# Substitutions in a minibinder against a bacterial RNA-binding protein

The target is a bacterial RNA-binding protein.

Target sequence: MSGLTHLIIDGSNILHAWPELRALLKRDRDAARARLIDRLAPIHDLEAIRLTLVFDGRGPELVVEHPVGPASFSIIYTPAGTTADDVIEQLVARSATPATCLVATDDQAERSTIEAAGAAWCSARELEARSATASQRQTANTARLNRQTAKTWRTPPPC

Starting minibinder: QSEEDEEIDRFARRFIAALDNGDEEAAMEILERFADSPLWNRFMRRLRELFNQRGEPNPEDLLFDLTLALIAARAAR

Predicted complex (target, then binder):
Amino acid sequence: MSGLTHLIIDGSNILHAWPELRALLKRDRDAARARLIDRLAPIHDLEAIRLTLVFDGRGPELVVEHPVGPASFSIIYTPAGTTADDVIEQLVARSATPATCLVATDDQAERSTIEAAGAAWCSARELEARSATASQRQTANTARLNRQTAKTWRTPPPC
Amino acid sequence: QSEEDEEIDRFARRFIAALDNGDEEAAMEILERFADSPLWNRFMRRLRELFNQRGEPNPEDLLFDLTLALIAARAAR
């Protein structure tokens, strides 16, 4: 039975956990955030799962964006004074179906809180592996479709 | 418990009527009524039941969007 239908990502936690993103974060926060969005898109596209990515913001209000397009892939920027883990904990605690939520984070306090509310968690490493698998499947699907439509080249047998 | 169930059902039906009428202020006031209540989860479960009964295609997504609107409104102070 497929019970997990909503993947919720503590973006600030992941930005510091994945080596590629941590390195990029030192130079350009917006670039690191954009790269994370790109790395997560194959999961959303292939798994038909709702995806919510939460970053710490600096503005006066909570902002929700859909830069990939679909409403099922939401980017949330928290207001100043409110952390990503606080918003995530509220989302889980207020969910009508917390058992369907999977929260990606390495933060132990956050894990304890969302478990008490009935949600599950996965590590940043597990999310990275899931992202890589989804990217590989997407690449393999494209290659298979290209081979199905490509002209077949065969060398005639030697006479 | 029975009285709480009747209150929850009454306000859940009023909430859905407010949404159907486009009355966002009334809908948000009802969410705010339950926002700090121990009845919140039971209220959300009742909303999900009512949306399912009327054939809402993605009640979980609708409820998530409503919850996010509440969190955003409360953050604006």

Every structure and binding outcome below is a computed estimate, presumably a reasonable one, and none was measured.

## Trial 1: N41Q and L70K

The binder's N41, in helix 3, grazed the target's A93 and S95, while L70, in helix 4, grazed the target's R94. The binder with N41Q and L70K was predicted to underperform the parent, the best design so far, by a wide margin.

Q41 reached the target's P98, and K70 lay against its R94. The binder's A35 and W40 lost their hydrogen bonds to the R94 backbone, with W40 switching to the target's A93. Repulsion between lysine and arginine may have disturbed this site, although neither substitution was tested alone. Both were dropped.

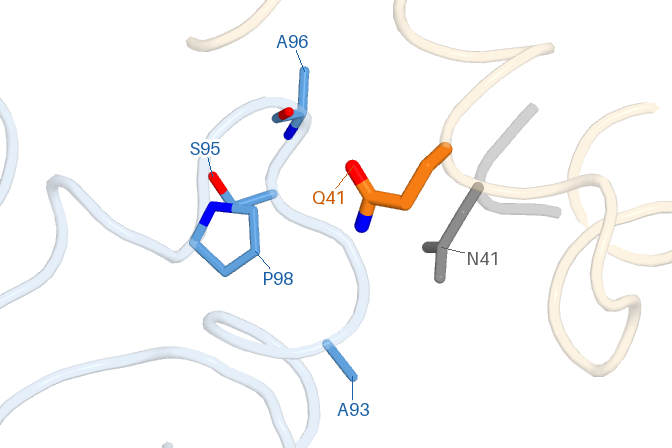
N41Q near the target's A93, S95, A96 and P98, with the old side chain gray, the new one orange and target residues blue. Throughout, dashed lines are the polar contacts of just the one model drawn; the text follows the consensus of the predictions, so the two can differ.

## Trial 2: A76R

The binder's A76, at the end of helix 4, had no steady target contact. With A76R engineered in, the target was expected to find the binder a tighter partner.

R76 packed against the target's E61, a loop residue. Its length and opposite charge probably suited the glutamate, though no salt bridge appeared. This variant became the parent.

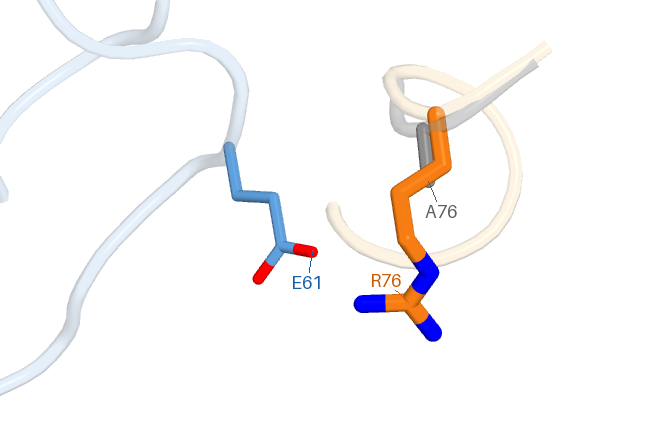
A76R beside the target's E61.

## Trial 3: N58Y

N58 sat in a binder loop, with no lasting hold on the target. When N58Y was modeled, the complex was destabilized.

Y58 found no partner either, and the salt bridge from the binder's D65 to the target's R50 disappeared. Asparagine readily adopts backbone shapes that tyrosine disfavors, so an altered loop may have shifted helix 4. The parent stayed.

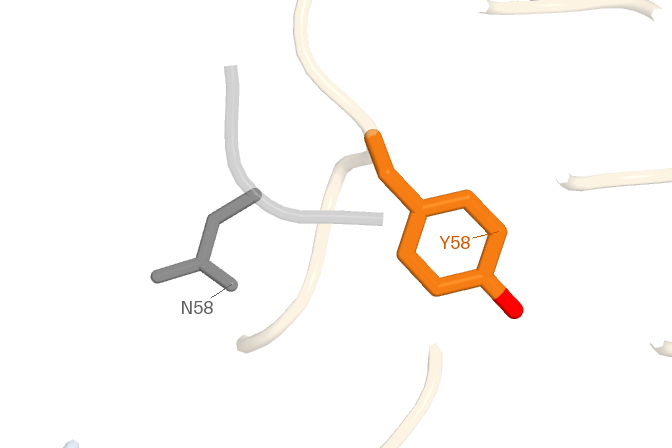
N58Y, with no target residue close enough to draw.

## Trial 4: F15L and R48Y

The binder's F15, in helix 1, made no steady target contact, while R48, in helix 3, rested on the target's T97. Computationally, the binder carrying F15L and R48Y bound favorably compared with the parent.

L15 remained uninvolved, and Y48 also rested on T97. A flat, uncharged ring might cover that threonine better than a flexible arginine, but this trial could not divide the credit. Both substitutions joined A76R in the new parent.

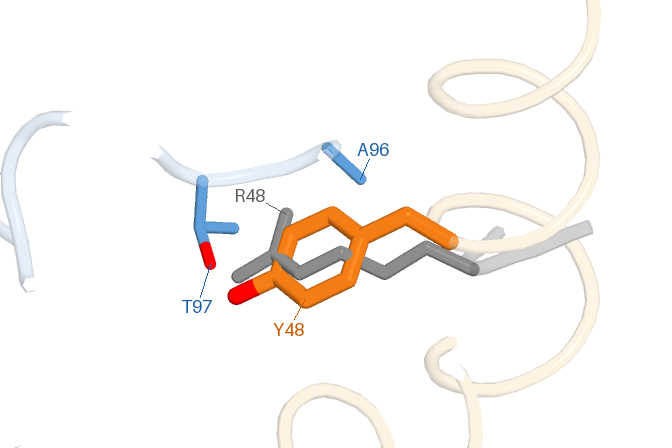
R48Y beside the target's A96 and T97.

## Trial 5: L68V

The binder's L68, in helix 4, lay against the target's hydrophobic V64, I76 and L91. Variant L68V showed essentially no change in predicted affinity.

The shorter valine reached only the target's I76, and the binder's I71 slipped off the target's R94. Those lost contacts apparently contributed little. The parent kept leucine.

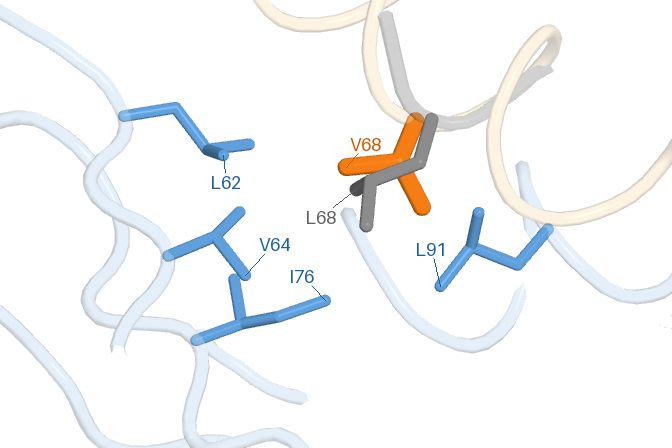
L68V among the target's L62, V64, I76 and L91.

## Trial 6: N41R and T67I

The binder's N41 brushed the target's A93, and T67, in helix 4, leaned on the target's R94. The computed verdict on N41R with T67I was that they destabilized binding.

R41 hydrogen-bonded to the backbone of the target's A93 and S95 and touched P98, while I67 stayed on R94. However, the binder's Y48 and E60 left the target's T97, and D61 lost its backbone hydrogen bond with the target's R50. The new bonds perhaps came at the expense of the overall fit, though either substitution could have been responsible. Neither was kept.

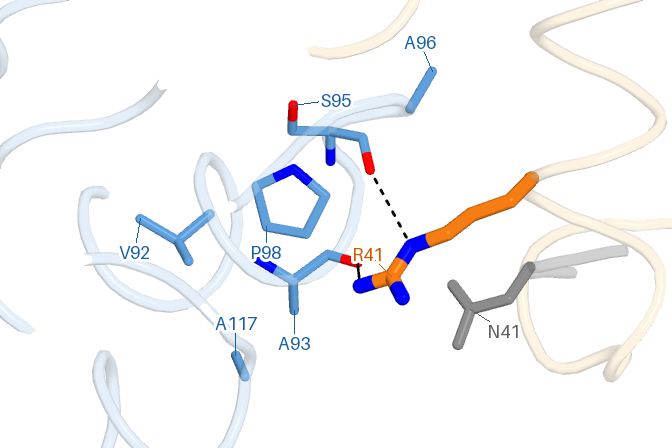
N41R near the target's V92, A93, S95, A96, P98 and A117.

## Trial 7: I71F

The binder's I71, in helix 4, packed against Q90, L91 and R94 on a target helix. The binder with I71F was predicted to roughly match the parent.

F71 kept those partners and added the target's L62, which the binder's A72 gave up. The site seemed to have room for a ring, but the exchange brought no clear benefit. Isoleucine stayed.

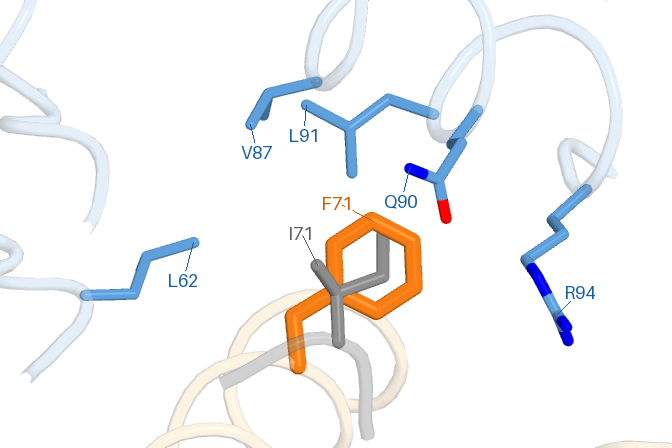
I71F among the target's L62, V87, Q90, L91 and R94.

## Trial 8: D65H

The binder's D65, in helix 4, formed a salt bridge with R50 on a target strand. With D65H introduced, the target was expected to find the binder a looser partner.

H65 only skimmed the target's R50, H66 and A71, and the binder's D61 lost its backbone hydrogen bond with R50. Histidine is mostly uncharged at neutral pH, so it probably could not replace the aspartate's attraction to arginine. It was not carried forward.

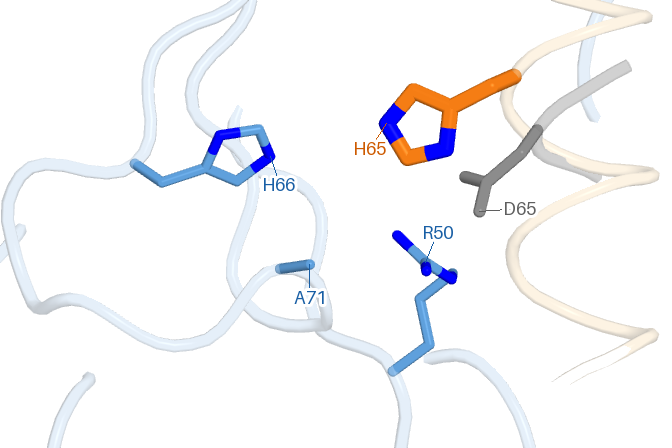
D65H near the target's R50, H66 and A71.

## Trial 9: E60I and I71V

In binder helix 4, E60 touched the target's T97, and I71 covered its Q90, L91 and R94. When E60I and I71V were modeled together, the complex was strongly destabilized.

I60 still touched T97, but V71 no longer reached R94, and the binder's D61 lost its backbone hydrogen bond with the target's R50. Reduced packing at position 71 or the missing charge at 60 could have mattered. The pair was discarded without their effects being separated.

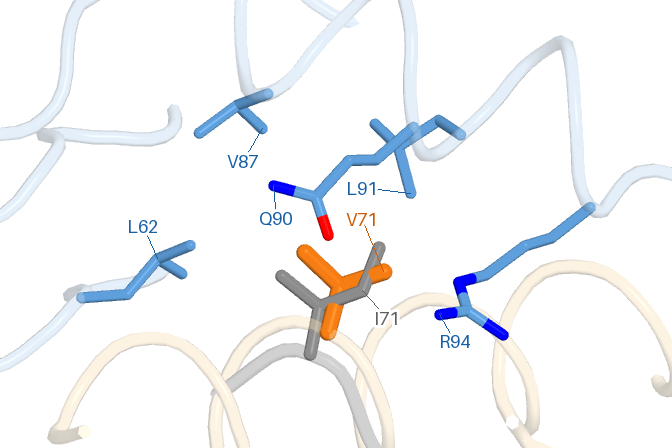
I71V among the target's L62, V87, Q90, L91 and R94.

## Trial 10: L19V

The binder's L19, in helix 1, made no sustained target contact. Computationally, the binder carrying L19V bound comparably to the parent.

V19 made none either, and the fold presumably absorbed the smaller side chain. The parent was unchanged.

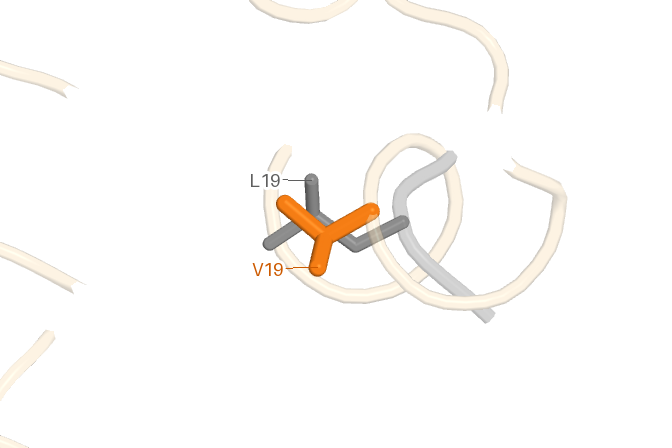
L19V, with no target residue within drawing range.

## Trial 11: E24D and F64L

The binder's E24, in helix 2, had no steady partner on the target. Its F64, in helix 4, nestled among the target's H6, R50, T52 and L91. The variant with E24D and F64L showed a loss in predicted affinity.

D24 stayed out of contact, while L64 kept H6 and R50 but lost T52 and L91. Incomplete filling of this site was the likelier cause, although E24D could not be excluded. Both were set aside.

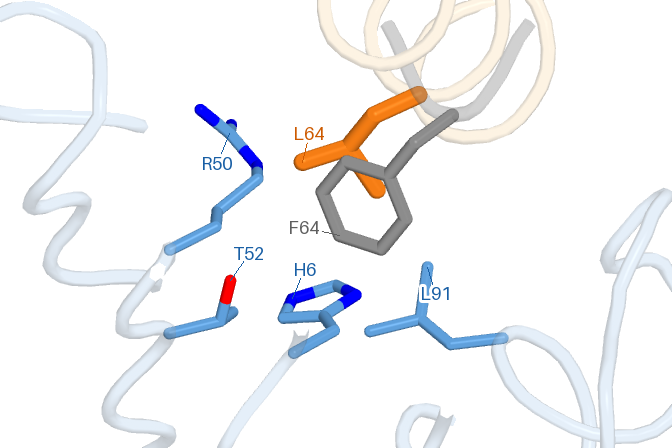
F64L among the target's H6, R50, T52 and L91.

## Trial 12: F64D

Here the binder's F64, which spanned the target's H6, R50, T52 and L91, was replaced alone. In the model, F64D was destabilizing for binding.

D64 made a hydrogen bond to H6 and a salt bridge with R50, yet like leucine it missed T52 and L91. Together, the two trials suggested that broad coverage by the ring was worth more than new polar bonds. Phenylalanine stayed.

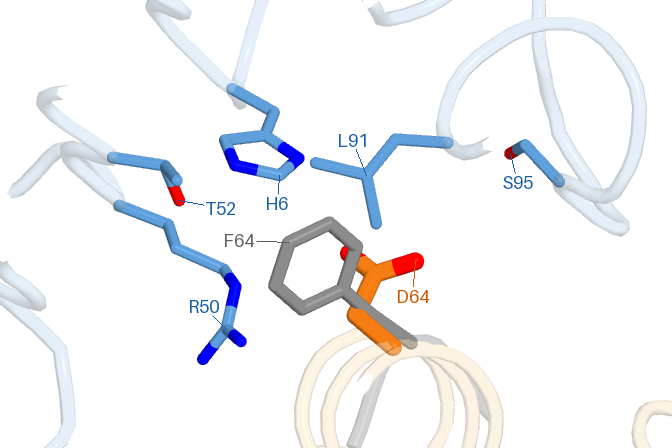
F64D among the target's H6, R50, T52, L91 and S95.

## Trial 13: E4D and L68V

The binder's E4, in helix 1, lacked steady target contacts, whereas L68 touched the target's V64, I76 and L91. The binder with E4D and L68V was predicted to perform about as well as the parent.

D4 gained no partner, and V68 again held only I76. The agreement with trial 5 suggested that E4D mattered little. Neither was adopted.

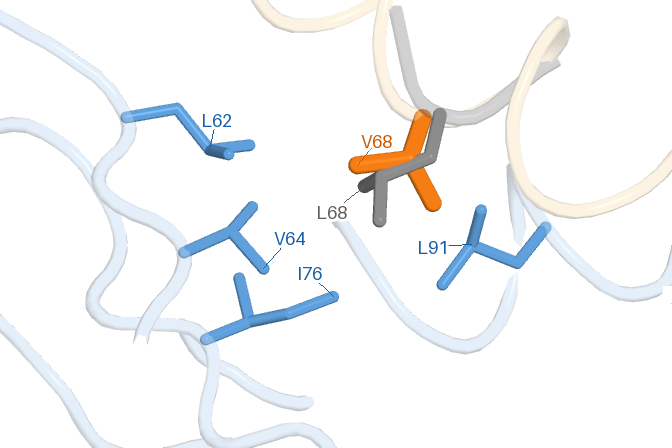
L68V beside the target's L62, V64, I76 and L91.

## Trial 14: N41M

The binder's N41 made only glancing contact with the target's A93. With N41M built in, the target was expected to find the binder much the same partner.

M41 settled against the target's R94 and S95, while the binder's M44 left the target's A96 and I71 left R94. Gains and losses may have canceled, and the parent was retained.

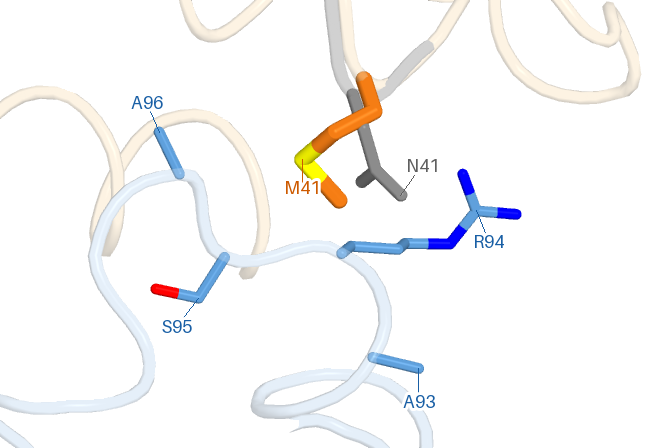
N41M near the target's A93, R94, S95 and A96.

## Trial 15: Y48R

The binder's Y48 lay on the target's T97, and this substitution restored the original arginine while leaving L15 in place. When Y48R was modeled, the complex became less stable.

R48 still touched T97, but the binder's D61, L68 and I71 lost contacts with the target's R50, L91 and R94, respectively. This isolated a benefit of tyrosine, which perhaps helped seat helix 4 as well. Y48 stayed.

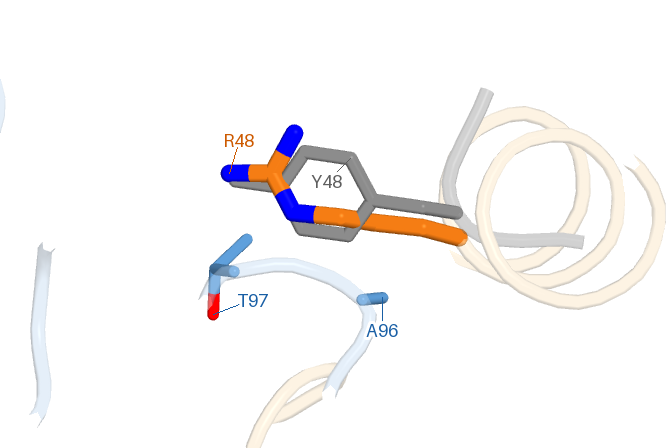
Y48R beside the target's A96 and T97.

## Trial 16: W40E

The binder's W40, in helix 3, packed against the target's R94 and hydrogen-bonded to its backbone. Computationally, the binder carrying W40E bound far less favorably than the parent.

E40 touched R94 and formed a salt bridge with it, but the backbone bonds to R94 from binder positions 35 and 40 vanished. The binder's M44 also left the target's A96. Tryptophan offers both a broad surface and a ring NH that donates a hydrogen bond, and opposite charge apparently could not replace them. W40 was kept.

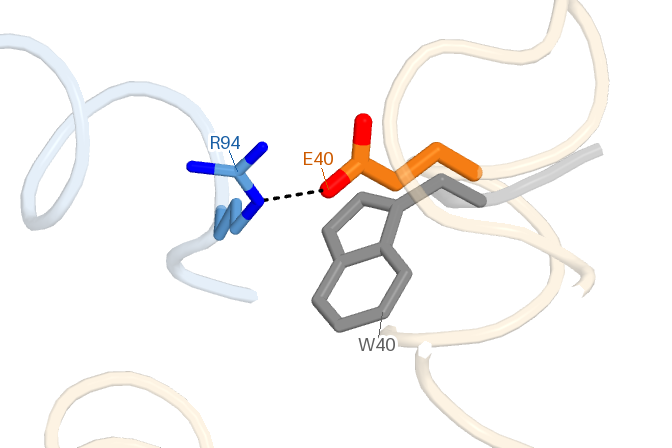
W40E beside the target's R94.

## Trial 17: D5E and R14E

The binder's D5 and R14, both in helix 1, had no steady target contacts. The variant with D5E and R14E showed no appreciable change in predicted affinity.

Neither glutamate engaged the target, which probably explained why even a charge reversal was tolerated. The parent stood.

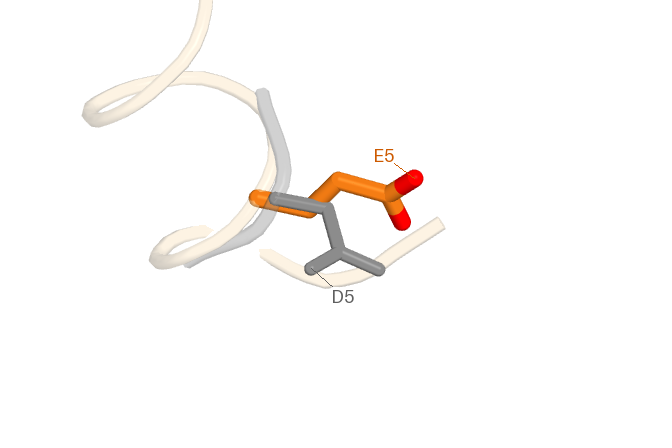
D5E, with no target residue near enough to show.

## Trial 18: N41E and D61T

The binder's N41 grazed the target's A93. Its D61, in helix 4, held the target's R50 through packing, a salt bridge and a backbone hydrogen bond. The computed verdict on N41E with D61T was weaker binding.

E41 had no steady partner, and T61 only brushed R50. Losing the acidic grip was a plausible cause, consistent with D65H, though N41E may have contributed. Neither was retained.

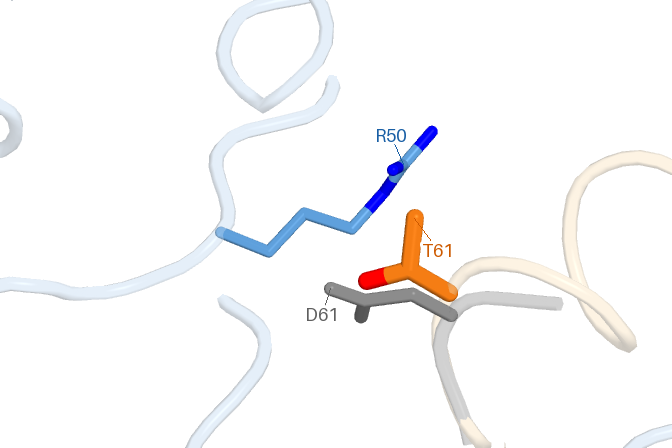
D61T beside the target's R50.

## The final design

The best design carried F15L, R48Y and A76R. It was predicted to bind far better than the starting minibinder, with a confidently modeled interface.

Final minibinder: QSEEDEEIDRFARRLIAALDNGDEEAAMEILERFADSPLWNRFMRRLYELFNQRGEPNPEDLLFDLTLALIAARARR

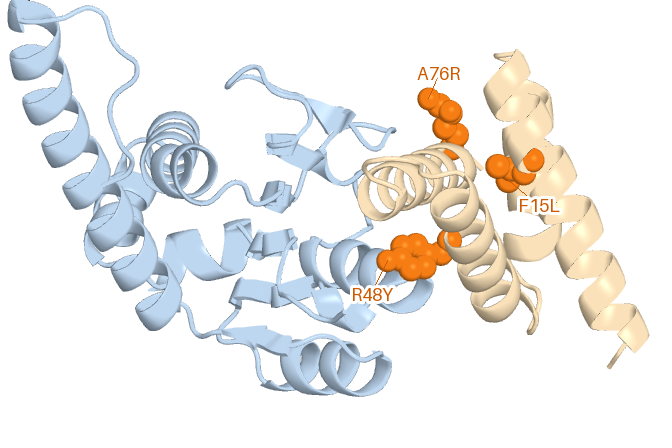
The final complex, with the target pale blue, the binder pale orange and side chains that differ from the start as orange spheres.

## What this target wants from a binder

The predictions favor a binder that engages the target's R94 and R50 through helices 3 and 4. At R94, they favor tryptophan at binder position 40, supported by a backbone hydrogen bond from position 35. At R50, they favor acidic side chains at binder positions 61 and 65, with the clearer evidence at 65. Binder position 64 did best with phenylalanine spanning the target's H6, R50, T52 and L91.

Toward the edges, the predictions favor tyrosine at binder position 48 against the target's T97, and arginine at 76 against the target's E61. The hydrophobic binder positions 68 and 71 allowed some latitude, accepting leucine or valine and isoleucine or phenylalanine, respectively. No benefit was isolated for any change in helix 1.

The predictions argue against trading the rings at binder positions 40 and 64 for acids, even when a salt bridge results, and against tyrosine at loop position 58. Lysine at 70, beside the target's R94, and the combination of E60I with I71V also merit caution, though the blame could not be pinned on a single substitution.